Scientist: The target is the conjugal transfer protein TraJ from Enterobacteriaceae.

Target sequence: MVIIDPIYITHLRKIFPEISEAKLEVLTLFVYGMARKNIATLKGVSVQAVSKSLRELCDIYGVSNHDGLKTIYAIRLDLHNHLDLCS

Starting minibinder: SDNEEKEKELRSQIRIQEEVIKKLKKKLKKIEKKIEKAEGEDAEKLKKAEKFLKSMLDFALRILAFLVDQLAAIFEDD

A model of the two together, with the target as the first chain:
Amino acid sequence: MVIIDPIYITHLRKIFPEISEAKLEVLTLFVYGMARKNIATLKGVSVQAVSKSLRELCDIYGVSNHDGLKTIYAIRLDLHNHLDLCS
Amino acid sequence: SDNEEKEKELRSQIRIQEEVIKKLKKKLKKIEKKIEKAEGEDAEKLKKAEKFLKSMLDFALRILAFLVDQLAAIFEDD
Repeated sequence: MVIIDPIYITHLRKIFPEISEAKLEVLTLFVYGMARKNIATLKGVSVQAVSKSLRELCDIYGVSNHDGLKTIYAIRLDLHNHLDLCS
Repeated sequence: SDNEEKEKELRSQIRIQEEVIKKLKKKLKKIEKKIEKAEGEDAEKLKKAEKFLKSMLDFALRILAFLVDQLAAIFEDD
């Protein structure tokens, strides 16, 4: 079951067009600070599958560690989702 | 000991979500005030931003609810 509503996921797909919705969910959960074990439990997958997804995301975005993913997410989200865009 | 570490980790994750929720609620209050003053296209743009912020808040609240349920499960094992 997708836990990110259609408004949020539609916006995220524009920001991160390179990856699937499944990877976007893992990325977003990780960025929000959820531990891999809890991400795995929430999504009904193994911890190894979560770790593989995070590793693939690092490869796609050219970062050496998972903290780099948080930085990329924050920067891209800030660039595409601004309250200033509406004023 | 295993339950103690799980509890500590869950409480840390919960604390993170509480901070995220607090920041999102502050942003929502600000945008709601701007919408009251805005008209036409400006109001529509602000309402779009509000919907996105509400989606982010809903996501954070669902994460929090999940983490609280996981913490309660540890407590209920006794």

Colleague: All structures and outcomes here are computed predictions, with no experimental check.

Scientist: What does E9T+F59L do?

Colleague: It ranks worse than the start, which remains the current lead. In the binder's first helix, Glu9 rests against target Ala35, which threonine hardly reaches. In the second, Phe59 covers target Ile3, Ile4, Tyr8, Thr28, Leu29 and Tyr32, while leucine keeps only Ile4 and the tyrosines. Binder Val20 also loses Tyr32. Thinner packing may matter, but neither change can be blamed alone.

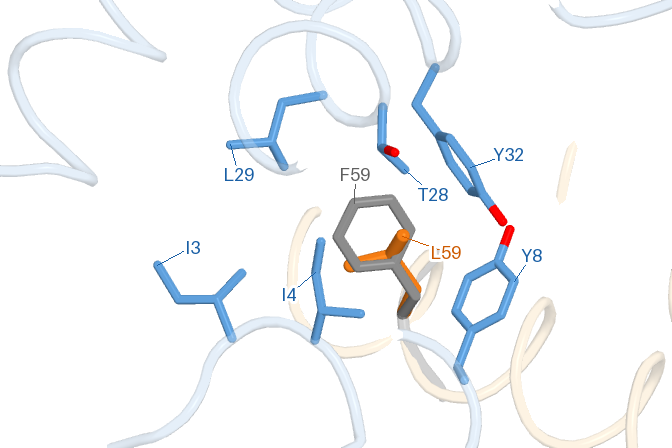
F59L beside target Tyr8, Leu29 and Tyr32, with the old side chain gray, the new one orange and target residues blue. Dashes in these pictures mark polar contacts in a single prediction; the discussion ignores those that don't recur across predictions.

Scientist: What about K48R+F52I?

Colleague: This variant scores above the start and becomes the current lead. Neither lysine nor arginine at binder position 48 steadily touches the target. Along the same helix, Phe52 meets target Tyr8, His11, Leu77 and Asn81, whereas isoleucine meets only His11. The contacts don't explain the gain.

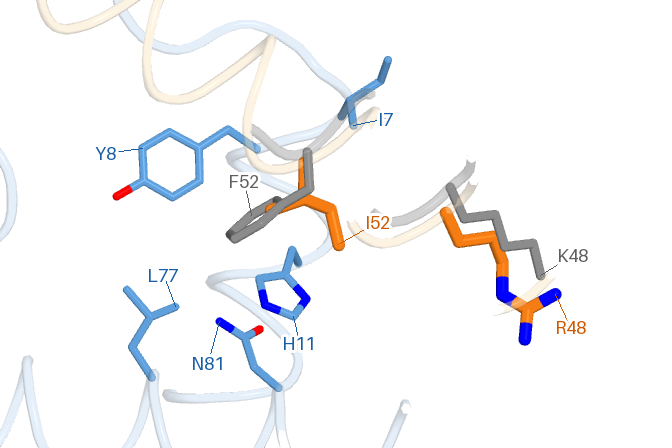
K48R+F52I with target Tyr8, His11, Leu77 and Asn81.

Scientist: And S55I+A60G?

Colleague: It ranks far worse than the current lead, and its placement on the target becomes uncertain. Binder Ser55 normally hydrogen-bonds to target Asp5 and nestles against Ile7 and Tyr8, while binder Ala60 touches target Tyr32. Isoleucine has no hydroxyl for that bond, and glycine tends to loosen helices, so either could contribute.

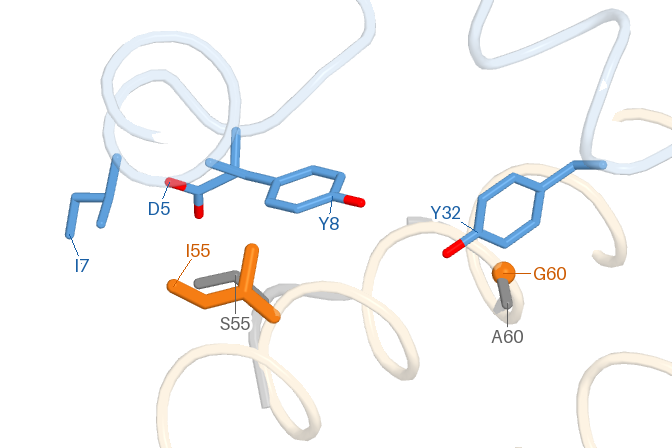
S55I+A60G near target Asp5, Ile7, Tyr8 and Tyr32.

Scientist: How does S55G+M56K fare?

Colleague: The calculation strongly disfavors it and finds no reliable binding arrangement. Glycine removes the binder's hydroxyl facing target Asp5. Lysine puts a charge where binder Met56 lies against target Tyr8, which could be costly if it is shielded from water.

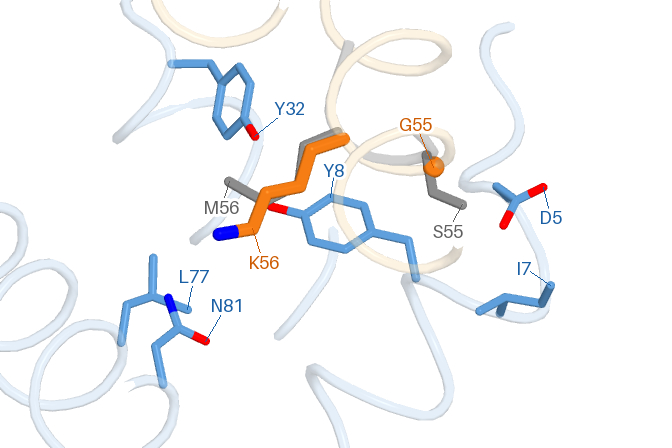
S55G+M56K near target Asp5, Tyr8 and Tyr32.

Scientist: What happens with A49R+I63L?

Colleague: It ranks far better and takes over as the current lead. Binder Ala49 only grazes target Leu85, but the long arginine reaches Asn81, packing and hydrogen-bonding there. Binder Leu63 keeps isoleucine's partners, target Leu29, Tyr32 and Met34. Elsewhere, binder Arg62 gains a hydrogen bond to the target's Ile3 backbone and Leu67 meets Met34, while binder Gln17 and Lys45 lose packing on Tyr32 and Ser87, respectively. The new bonds plausibly help, though the two changes can't be separated.

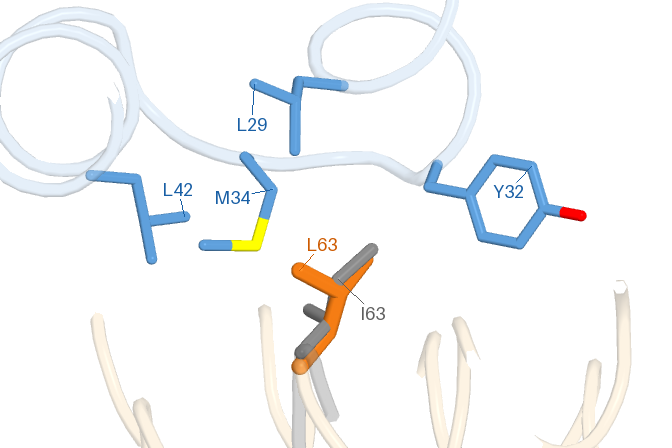
I63L among target Leu29, Tyr32 and Met34.

Scientist: What about I52K+M56K?

Colleague: That scores far below the current lead, with no dependable placement. Binder Ile52 and Met56 offer nonpolar surfaces to target His11 and Tyr8. Two lysines a helical turn apart probably suit that patch poorly.

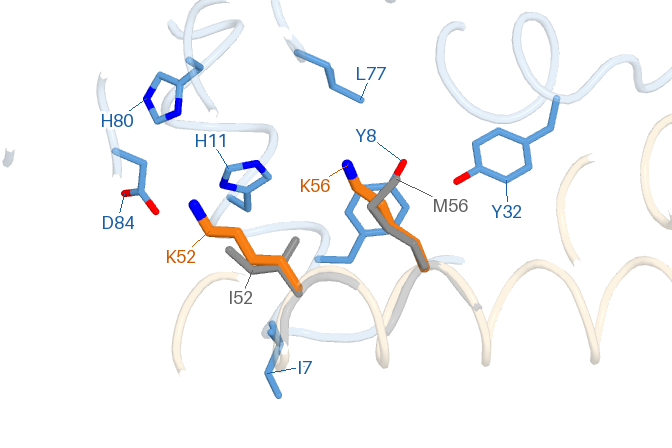
I52K+M56K laid onto the earlier design's pose, near target Tyr8 and His11.

Scientist: And K51R+S55G?

Colleague: It is predicted to diminish binding. Binder position 51 just brushes target Ile7 with either side chain. Gly55 loses serine's hydrogen bond to target Asp5 and its packing on Ile7 and Tyr8, making it the likelier cause. Binder Arg49 also loses its bond to target Asn81, and Lys45 its contact with Leu85.

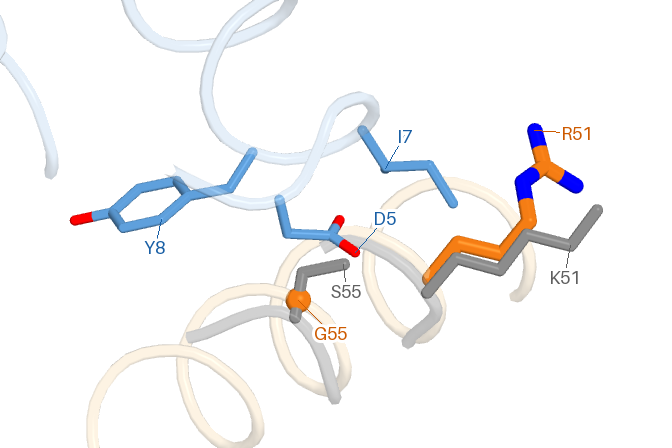
K51R+S55G beside target Asp5, Ile7 and Tyr8.

Scientist: How does Q13D+M56Y compare?

Colleague: It ranks far worse, and the modelled complex is unreliable. Binder Gln13, on the first helix, lies against target Met34 and Ala35 and hydrogen-bonds to Asn38 and the Ala35 backbone. Aspartate is shorter and lacks glutamine's hydrogen-bond donor. Tyrosine may also be too bulky where binder Met56 meets target Tyr8.

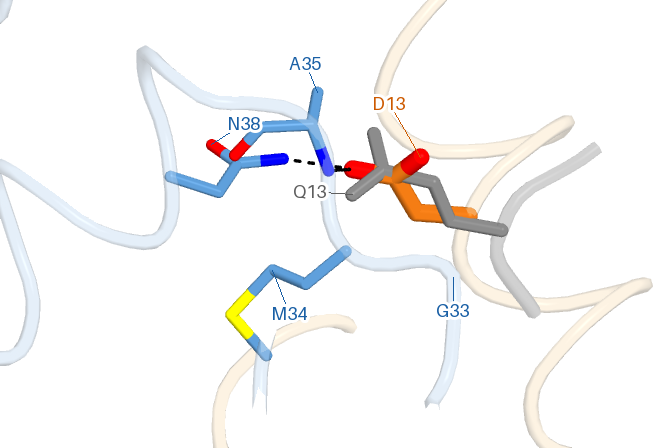
Q13D near target Met34, Ala35 and Asn38.

Scientist: What does K45Q+S55T give?

Colleague: A variant that scores below the current lead. Binder Lys45 leans on target Leu85, while glutamine only skims Asp84 and Leu85. Binder Thr55 still touches target Asp5 and Ile7, but loses the hydrogen bond and the Tyr8 contact, perhaps because its methyl group misaligns the hydroxyl. Binder Lys51 gains packing on Ile7 and binder Asp58 no longer sits near the like-charged Asp5, apparently without compensating.

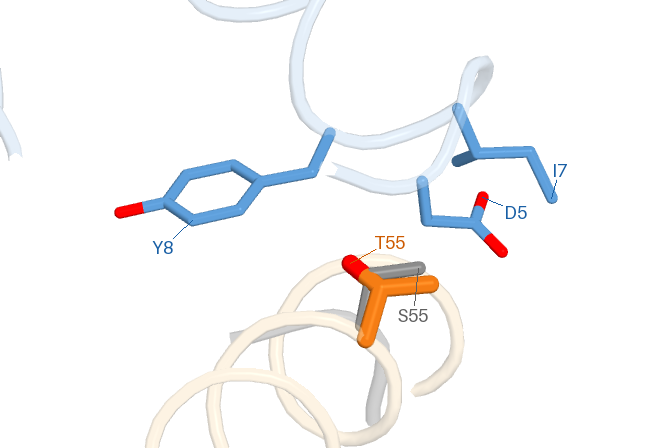
S55T beside target Asp5, Ile7 and Tyr8.

Scientist: And Q13T+F59D?

Colleague: It is predicted to be very damaging, leaving the binder's position unresolved. Threonine is probably too short for binder Gln13's bonds to target Ala35 and Asn38. Aspartate brings a charge to the largely nonpolar patch that binder Phe59 covers, around target Tyr8, Leu29 and Tyr32.

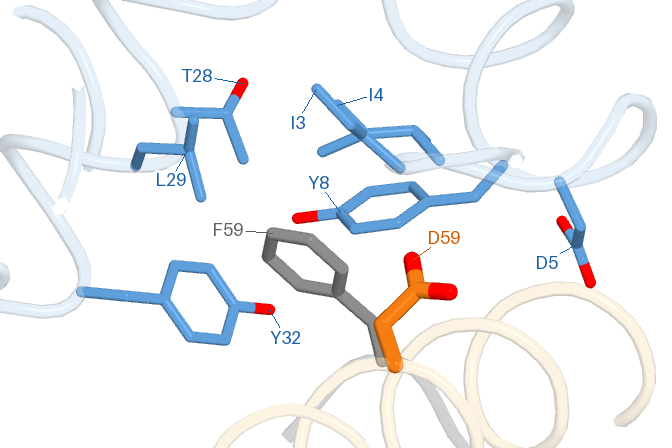
F59D laid onto the earlier design's pose, near target Tyr8, Leu29 and Tyr32.

Scientist: What about A60S+R62H?

Colleague: The calculation disfavors it. Binder position 60 makes only glancing contact with target Tyr32 either way. Binder Arg62 hydrogen-bonds to the target's Ile3 backbone, whereas the shorter histidine finds no stable partner, which may explain the drop. Binder Lys45 also loses target Leu85.

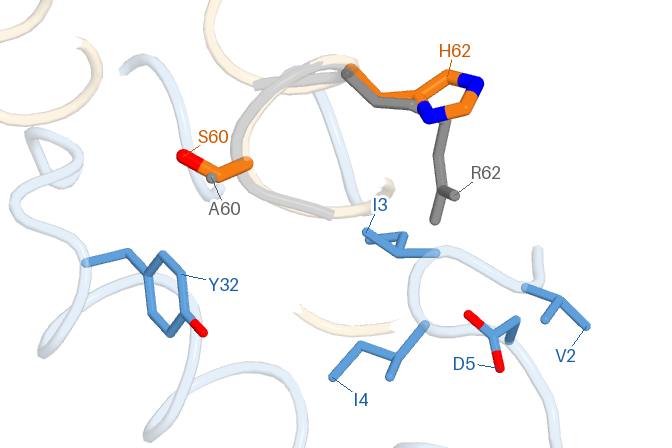
A60S+R62H with target Val2, Ile3 and Tyr32.

Scientist: How does Q17I+R62F do?

Colleague: It ranks worse. Binder Gln17 hydrogen-bonds to the target's Tyr32 backbone, while isoleucine only packs against that residue. Binder Phe62 gives up the Ile3 bond and meets target Leu42. Binder Gln70 gains a bond to target Asn38 and Asp58 no longer lies near Asp5, but Gln13 loses its packing on Met34. The added nonpolar contact seems a poor trade for bonds to the target's backbone.

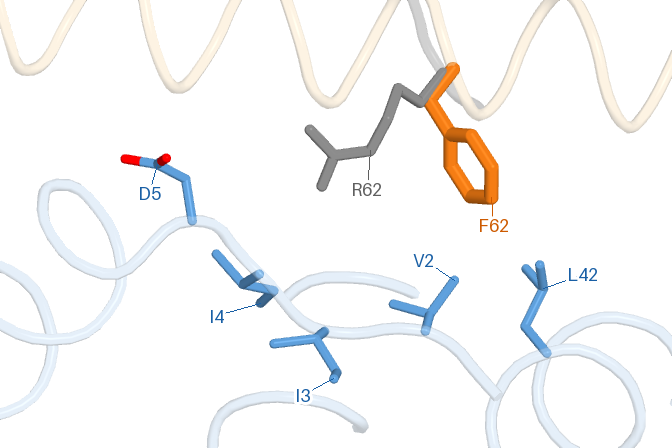
R62F with target Ile3 and Leu42.

Scientist: And K6E+F59L?

Colleague: This one is favored by the calculation and becomes the current lead. Binder Lys6 has no lasting contact, while glutamate lightly touches target Lys37, an opposite charge. Binder Leu59 covers less than phenylalanine, keeping target Ile3, Tyr8 and Tyr32. The binder's Met56 backbone gains a hydrogen bond to Tyr32, and Lys45 loses target Leu85. F59L also appears in the worse-ranked E9T+F59L, so its partner change or the surrounding design probably matters.

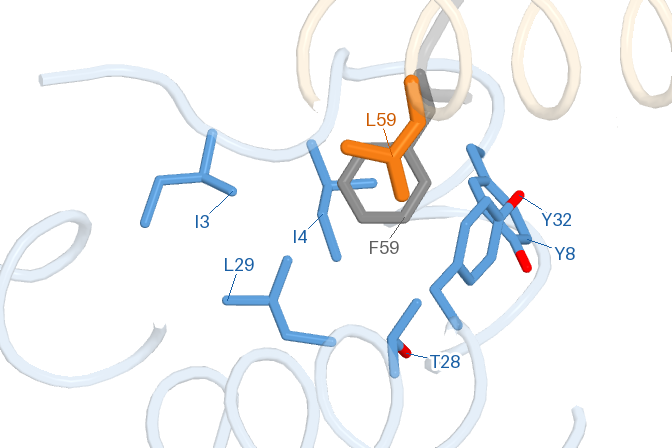
F59L among target Ile3, Tyr8, Leu29 and Tyr32.

Scientist: What happens with I52Y+F66H?

Colleague: It scores far below the current lead, with no trustworthy docking. Binder Phe66 spreads across target Met34, Asn38, Thr41 and Leu42, and the smaller, more polar histidine may cover them poorly. Tyrosine also adds bulk and a hydroxyl where binder Ile52 meets target His11.

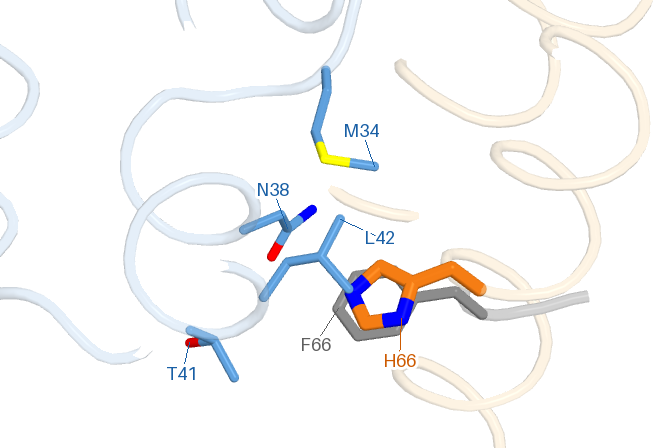
F66H near target Met34, Asn38, Thr41 and Leu42.

Scientist: What about Q13R+V20K?

Colleague: It is predicted to diminish binding sharply. Binder Arg13 still touches target Ala35 and hydrogen-bonds to the Gly33 backbone, but loses glutamine's bonds to Ala35 and Asn38 and its packing on Met34. Binder Lys20 meets target Tyr32 as valine does, now carrying a charge, and binder Ile16 loses Gly33. Both changes could be unsettling the first helix's fit.

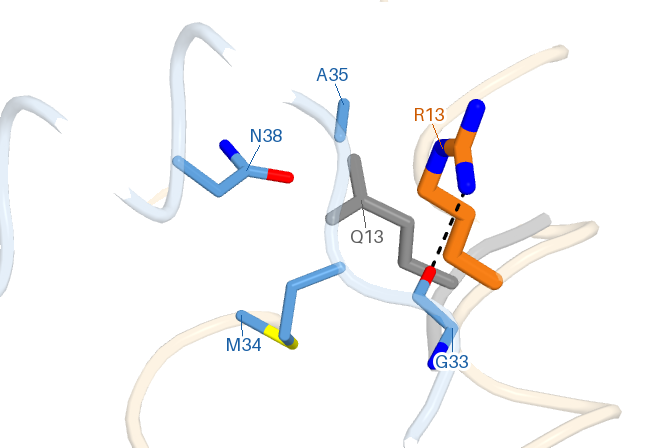
Q13R beside target Gly33, Met34, Ala35 and Asn38.

Scientist: And I52L+L59D?

Colleague: It ranks far worse. Binder Leu52 adds target Ile7 and Tyr8 to the His11 contact. Binder Asp59, however, leaves target Ile3, Tyr8 and Tyr32 for Ile4 and the like-charged Asp5, hydrogen-bonding to the latter's backbone. Binder Ser55 shifts its packing from Tyr8 to Asp5, and binder Ile16 and Val20 lose Gly33 and Tyr32. Uncovering the tyrosines is the likelier problem.

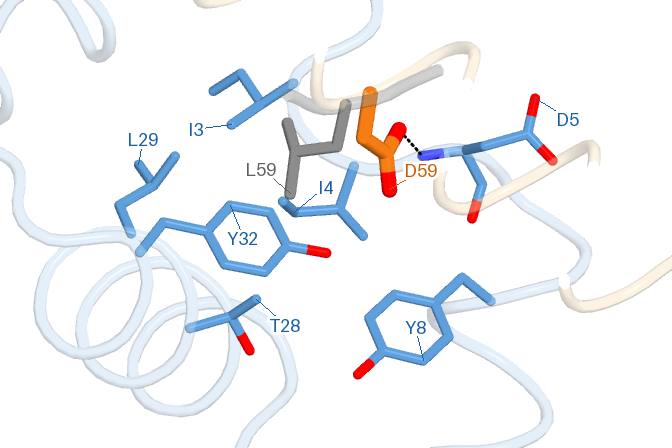
L59D with target Ile3, Ile4, Asp5, Tyr8 and Tyr32.

Scientist: Which design is best overall?

Colleague: The one carrying K6E+K48R+A49R+F52I+F59L+I63L. It ranks far better than the start, and its interface is predicted with confidence.

Its sequence: SDNEEEEKELRSQIRIQEEVIKKLKKKLKKIEKKIEKAEGEDAEKLKRREKILKSMLDLALRLLAFLVDQLAAIFEDD

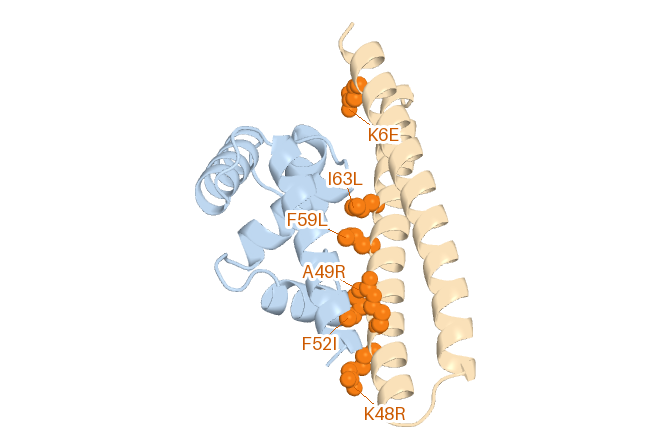
The whole final complex, with the target pale blue, the binder pale orange and side chains that differ from the start as orange spheres.

Scientist: So what does this target want from a binder?

Colleague: The predictions favor a nonpolar face on the binder's second helix: Ile52 against target His11, Met56 and leucine or phenylalanine at 59 against Tyr8 and Tyr32, Leu63 and Leu67 at Met34, and Phe66 reaching Thr41 and Leu42. On the first helix, binder Val20 also covers Tyr32.

Around that face, they favor polar side chains of the right length. Binder Ser55 bonds to target Asp5, Gln13 to Ala35 and Asn38, Gln17 to the Tyr32 backbone, Arg49 to Asn81, and Arg62 to the Val2 and Ile3 backbone.

They disfavor variants with charges at binder positions 20, 52, 56 or 59, tyrosine at 52 or 56, histidine at 66, or replacements for Gln13, Gln17, Ser55 or Arg62. Because every change comes paired, these preferences for individual positions remain inferences.